The target is RNA 2',3'-cyclic phosphodiesterase from the Terrabacteria group.

Target sequence: MRVFVAVALAPALREAIGGVRSRLNSAGSALRWVPPDNLHFTLKFLGEIAEARVAGIADAAREVAGRTGRFEITLAGLGAFPSPRRPQVVWVGVGDGADRLVALAGDLDTALYRLKFPREHRPFQPHLTVARVRRAGPVPDLSGPLDGLAGLVLGSQPVDALLVMESTLNPAGATYRPVDTVRLREVA

Starting minibinder: MELFDEEDKSAAGKAARKVYEKRRAKATTLEEIKEALDEALDAVPDNLFLYAAYGRFAEKLEELE

Backbone model:
């Protein structure tokens, strides 16, 4: 089964993400929008793993969560990777709380490495993927629509849980199912 | 021509490649090959480096046409 560990987008912020779609409406069908229920911040992608290993992954996530105080993140900045002129993904960034997400992802990577899961060698970059560009067909230039939106603030949410997620690939795209939810430590 | 570089050896790269190879086996046109690349990336939620690698691969395929 394909497994990853993530932080979900708070439901209260889904409407703000709808505003992003409206701002990019000129790109039309060139963009494949992430369904609202699939919006998340990926902390660690584990790949294809044996089902028997999932309990160990959940235990590692629980251990990390148990020593991590709950915190807030601010969703801020709208951009495209690798560039607005030749985009492959459209993303929303993280302002306040980004360092806390980086630390959380690093702690999780370390805990999973102790269970013989490979290290992530690339820097963790906190972001919310909101759309992907179709490789079949023309690539839109998003420079105009995205101009001046690097400072756009979309709202804030708590980070209070980690989701251990199963990804299933269907003809219509990926579907995600949480196989475990672990809570971060309460803060006085 | 292959996708295989350092990104392809990661857990994300392996998951995407498995899907790509399955779909690629049925593809007969450049557009169908590009659709196979899109489906492979659906297996991996958030890997910007892999997206960049697949984008470079798609550009190479267009140059061979």
């Amino acid at each position: 089964m394909r497994v990853f560990v993530a932080v979900a987008l708070a439901p209260a912020l889904r409407e703000a993400i709808g505003g992003v779609r409206s701002r990019l409406n000129s790109a039309g069908s060139a963009l494949r929008w992430v369904p609202p229920d699939n919006l998340h911040f990926t902390l660690k992608f584990l790949g294809e793993i044996a089902e028997a290993r999932v309990a160990g992954i959940a235990d590692a996530a629980r251990e990390v969560a148990g020593r991590t105080g709950r915190f807030e993140i601010t969703l801020a900045g709208l951009g495209a990777f690798p560039s607005p002129r030749r985009p492959q993904v459209v993303w929303v960034g993280v302002g306040d709380g980004a360092d806390r997400l980086v630390a959380l992802a690093g702690d999780l990577d370390t805990a999973l490495y102790r269970l013989k899961f490979p290290r992530e060698h690339r820097p963790f970059q906190p972001h919310l993927t909101v759309a992907r560009v179709r490789r079949a067909g023309p690539v839109p230039d998003l420079s105009g629509p995205l101009d001046g939106l690097a400072g756009l603030v979309l709202g804030s949410q708590p980070v209070d849980a980690l989701l251990v997620m199963e990804s299933t690939l269907n003809p219509a795209g990926a579907t995600y199912r949480p196989v475990d939810t672990v809570r971060l430590r309460e803060v006085a | 021509m292959e996708l295989f570089d350092e990104e392809d050896k990661s857990a994300a790269g392996k998951a995407a490649r498995k899907v790509y190879e399955k779909r690629r086996a049925k593809a007969t046109t450049l557009e169908e090959i590009k659709e196979a690349l899109d489906e492979a990336l659906d297996a991996v939620p958030d890997n910007l480096f892999l997206y960049a690698a697949y984008g470079r691969f798609a550009e190479k395929l267009e140059e061979l046409e």

Every structure and outcome here is computed, so the verdicts reflect predicted interfaces rather than measured affinities.

Problem: What happens with E35M in the binder's third helix and Y51W in its fourth?

Solution: The variant is predicted to bind more weakly than the starting design. Originally, E35 grazes the target's A136, while Y51 rests against its V89 and R132 and makes a backbone hydrogen bond to R135. The variant cannot be placed reliably, so neither substitution can be singled out.

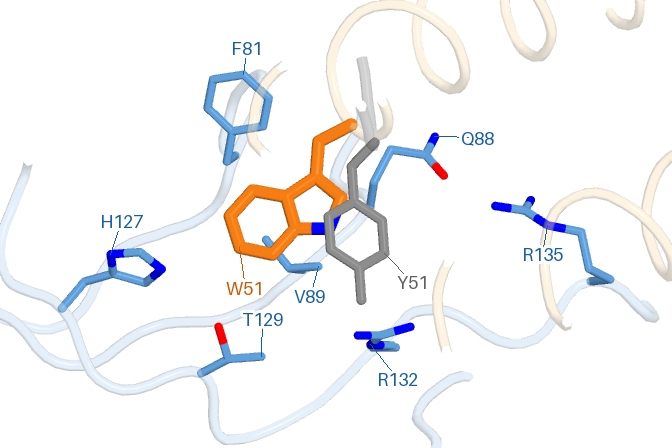
Y51W near the target's V89, R132 and R135, with the old side chain gray, the new one orange and target residues blue. In every panel, a dashed line is a polar contact in that particular model; the discussion ignores those that don't recur across predictions.

Problem: How does the starting design fare with D46E, in the loop before helix 4, and E59L, within that helix?

Solution: It comes out behind in the prediction. D46 hydrogen-bonds to the target's T42 and T129, and E59 forms a salt bridge with its R86. Glutamate lengthens the first side chain and leucine removes the second's charge. Either could matter, but the new pose is too uncertain to tell.

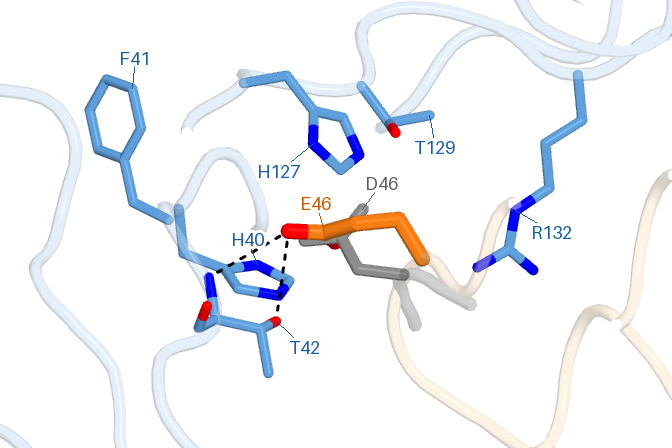
D46E beside the target's T42, H127 and T129.

Problem: What about A11P in helix 2 together with Y51E in helix 4?

Solution: This variant is expected to be a stronger binder and becomes the best design so far. Where alanine only brushed the target, P11 sits against its L46 and P118. E51 keeps tyrosine's contact with V89 and backbone bond to R135, and adds salt bridges to R132 and R135. The binder's L48 also reaches V89. An acid plausibly suits these arginines, though the two substitutions share the credit.

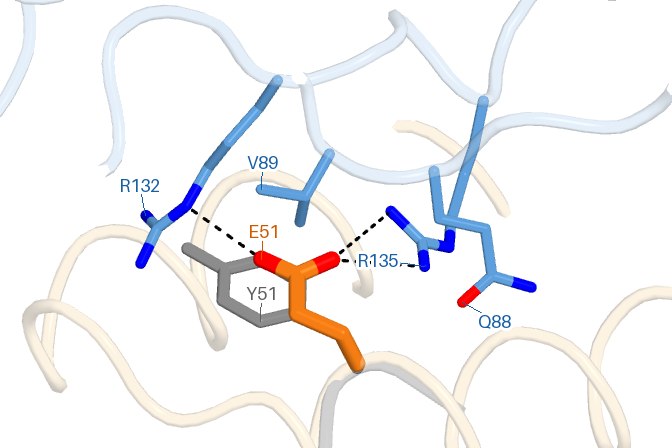
Y51E among the target's V89, R132 and R135.

Problem: With those two carried forward, what does D38E in helix 3 do?

Solution: The prediction is about level, and D38 stays. Both acids touch the target's R135 and hydrogen-bond to its backbone, but the longer glutamate forms its salt bridge with R32 instead of R135. This looks like an even trade.

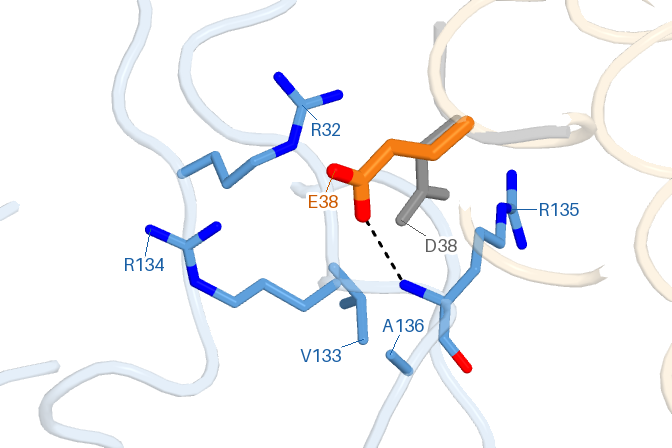
D38E near the target's R32 and R135.

Problem: How does L41Y, also in helix 3, affect the design?

Solution: It is far less likely to bind, by the model. L41 makes a backbone hydrogen bond to the target's R132. Tyrosine lies against R132 and T129 and hydrogen-bonds to the latter, but the binder shifts and its D38 loses the packing and backbone bond with R135. The larger ring seems to win local contacts by displacing the helix.

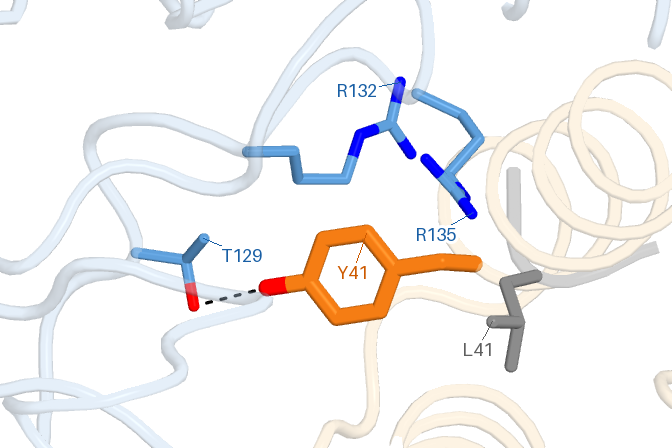
L41Y beside the target's T129, R132 and R135.

Problem: What follows from E35F in the same helix?

Solution: Predicted binding is essentially unchanged, and E35 stays. Acid and aromatic ring alike only skim the target's A136, suggesting that this position contributes little.

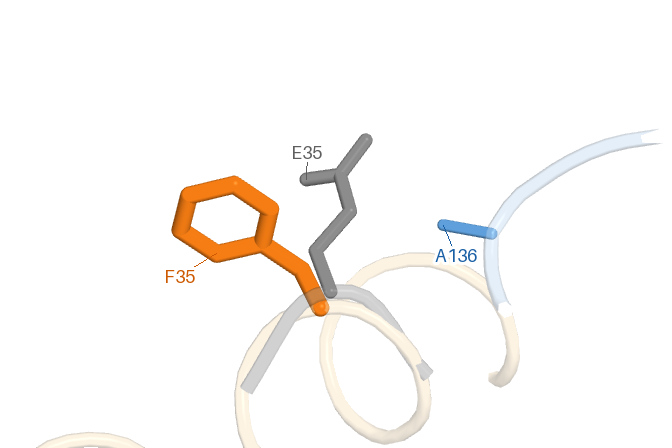
E35F near the target's A136.

Problem: What does D46G do in the loop?

Solution: The variant comes out ahead in the prediction and is now the best design so far. Aspartate hydrogen-bonds to the target's T42, H127 and T129, whereas glycine makes only glancing contact. Elsewhere, the binder's D38 gains a salt bridge to R32 and its A15 meets R2. Glycine may let the loop settle better, or spare the cost of stripping water from a charged group.

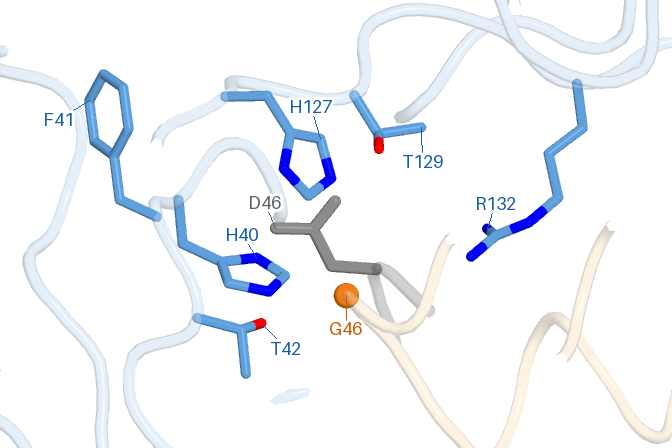
D46G beside the target's T42, H127, T129 and R132.

Problem: With G46 in place, how does L48P, early in helix 4, fare?

Solution: It is expected to be a much weaker binder. Leucine spans the target's F81, V89 and H127, while proline misses V89. The salt bridge from the binder's D38 to R32 also disappears. Proline probably fills this greasy patch poorly, and may strain the helix too.

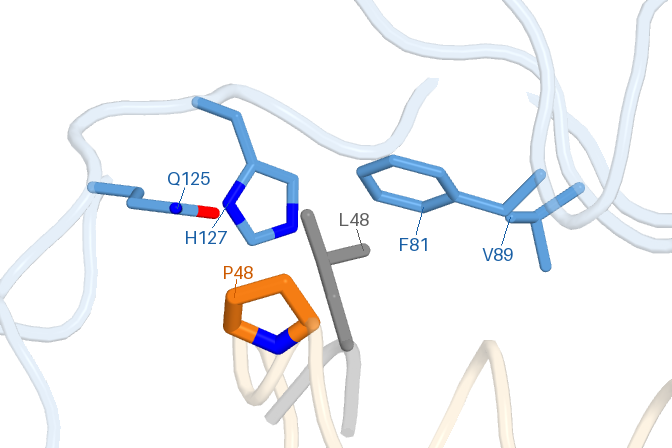
L48P facing the target's F81, V89 and H127.

Problem: What does D38E do in the design that carries G46?

Solution: Here it is predicted to bind more weakly. Aspartate already pairs with the target's R32, so glutamate has no new bridge to offer. It touches R134, but the binder's K34 loses A136 and its A15 loses R2. The extra length may nudge the binder off those contacts.

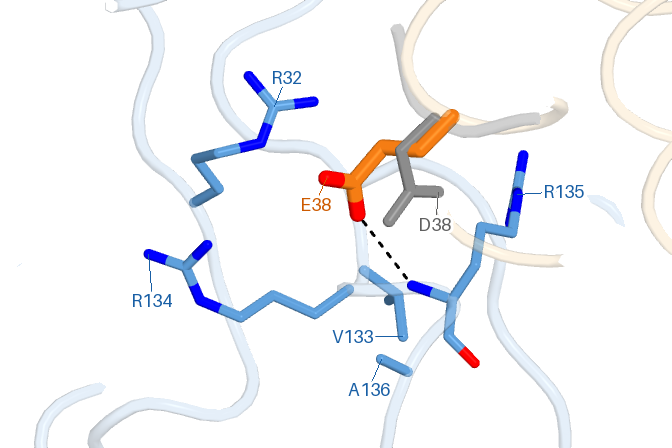
D38E near the target's R32, R134 and R135.

Problem: And if D38E is paired with G46P in the loop?

Solution: The variant falls far behind in the prediction. E38 adds a salt bridge to the target's R134, and P46 presses against T129 and R132, which glycine hardly approached. However, the binder's A15 and A43 both lose R2, and its D42 loses a backbone bond to Y176. Since D38E alone costs less, the rigid proline probably adds to the penalty.

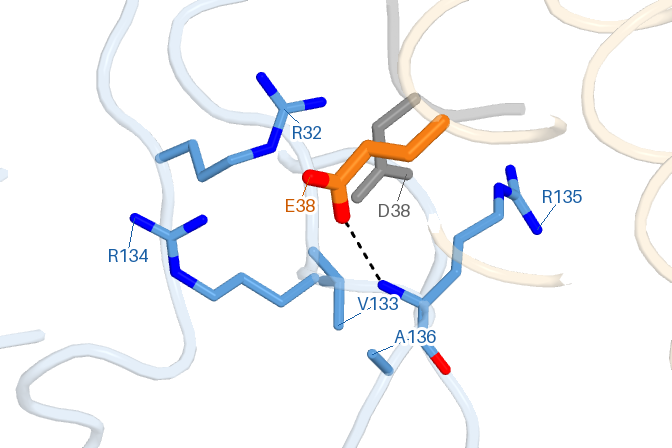
D38E among the target's R32, R134 and R135.

Problem: What comes of E31D in helix 3 with E51I in helix 4?

Solution: The pair is less likely to bind, by the model. Position 31 swaps contact with the target's A136 for a hydrogen bond to its backbone. Isoleucine at 51 meets F81 but gives up V89 and the salt bridges to R132 and R135, and the binder shifts. The missing charge is a plausible cause, though it is not tested alone.

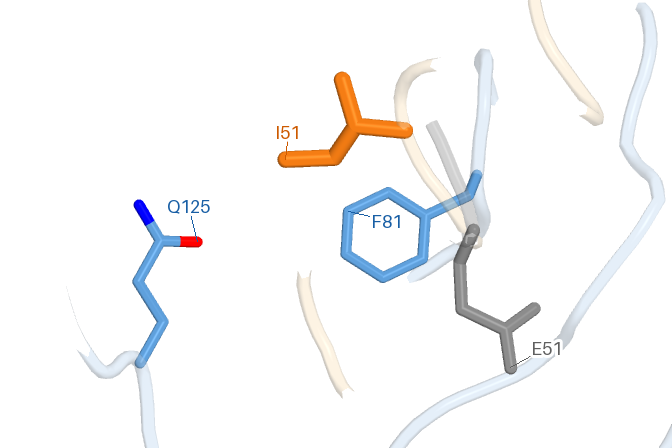
E51I near the target's F81 and Q125, with the old binder laid onto the new pose.

Problem: How does L48I in helix 4 compare with the best design so far?

Solution: It is expected to be a weaker binder. Like proline, isoleucine keeps the target's F81 and H127 but loses V89. It is the same size as leucine but branches closer to the backbone, so shape and reach appear to matter here.

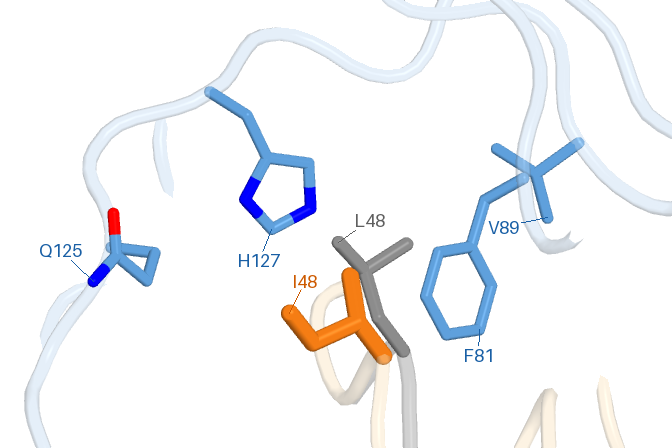
L48I facing the target's F81, V89 and H127.

Problem: What about R56Y, farther along helix 4?

Solution: This variant is predicted to bind more tightly and becomes the best design so far. Neither side chain has a lasting contact with the target, so the contacts do not explain the gain. Removing positive charge from a binder facing many arginines might help, but that is conjecture.

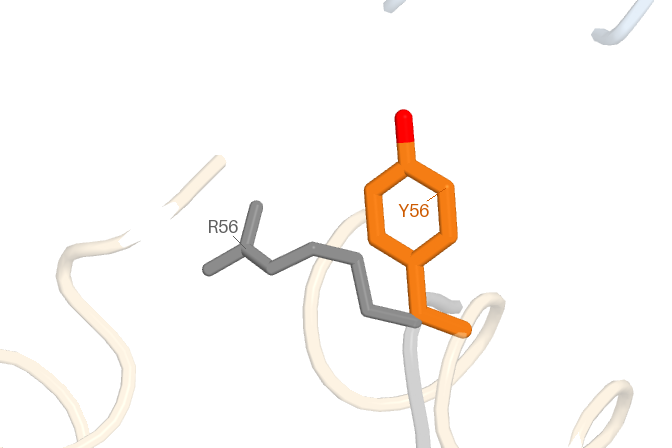
R56Y, with no target residue close enough to be drawn.

Problem: With Y56 kept, what do F49Y and A52E in the same helix do?

Solution: They come out behind in the prediction. F49 lies against the target's F81 and R122, whereas tyrosine keeps only R122. Position 52 touches F81 as either alanine or glutamate. Both substitutions bring polar groups toward an aromatic patch, which may suit it poorly, but their effects cannot be separated.

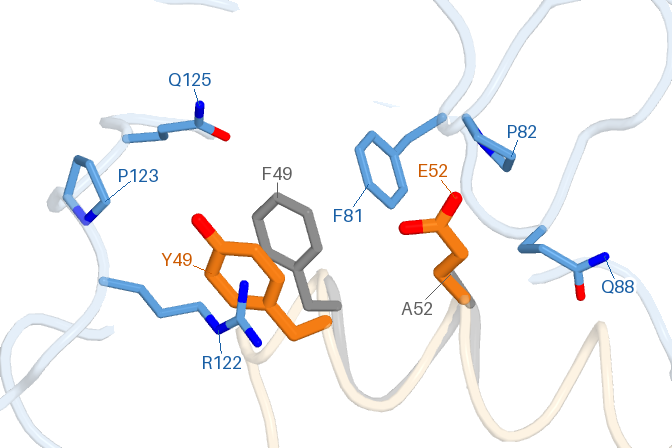
F49Y and A52E near the target's F81, Q88 and R122.

Problem: How does D38E fare in the design that carries Y56?

Solution: The variant is less likely to bind, by the model. Both acids touch the target's R135 and bond to its backbone. Glutamate trades packing against R32 for a salt bridge to it, and also touches R134. These contacts do not account for the decline.

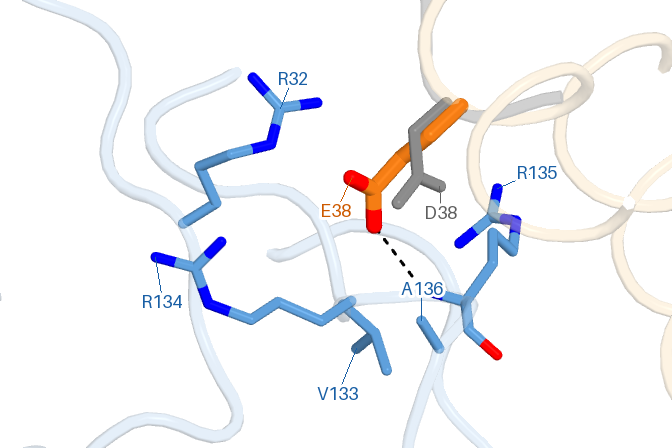
D38E beside the target's R32, R134 and R135.

The best design overall carries A11P, D46G, Y51E and R56Y. It is predicted to bind far more tightly than the starting design, and its interface is modelled with confidence.

Final sequence: MELFDEEDKSPAGKAARKVYEKRRAKATTLEEIKEALDEALDAVPGNLFLEAAYGYFAEKLEELE

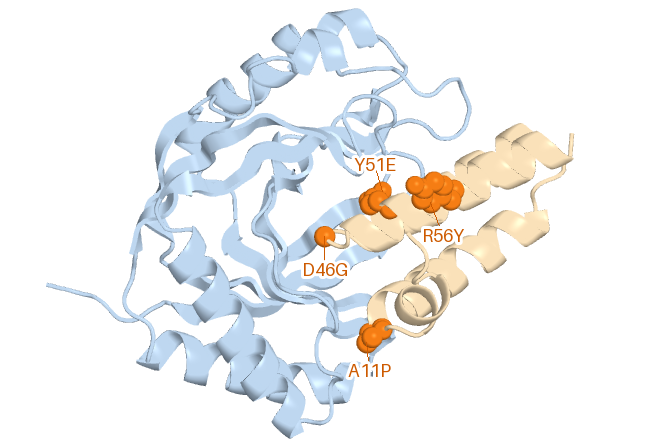
The final complex, with the target pale blue, the binder pale orange and side chains that differ from the start as orange spheres.

The predictions favor a binder that answers the target's arginines with acids: E7 for R122, D42 for R32 and R132, and E51 for R132 and R135. They prefer aspartate at 38, against R32 and R135, where glutamate at best ties.

They also favor nonpolar cover for two aromatic patches. The binder's A12, A15, V44 and P45 surround the target's F45, with P11 nearby against P118. Its L48, F49 and A52 meet the target's F81, and only leucine among the residues tried at 48 also reaches V89. Glycine is preferred at 46, and tyrosine at 56 helps for unclear reasons.

The predictions argue against tyrosine at 41 and proline or isoleucine at 48. Less certainly, since these come from paired substitutions, they disfavor proline at 46, losing the acid at 51 and adding polar groups near the target's F81.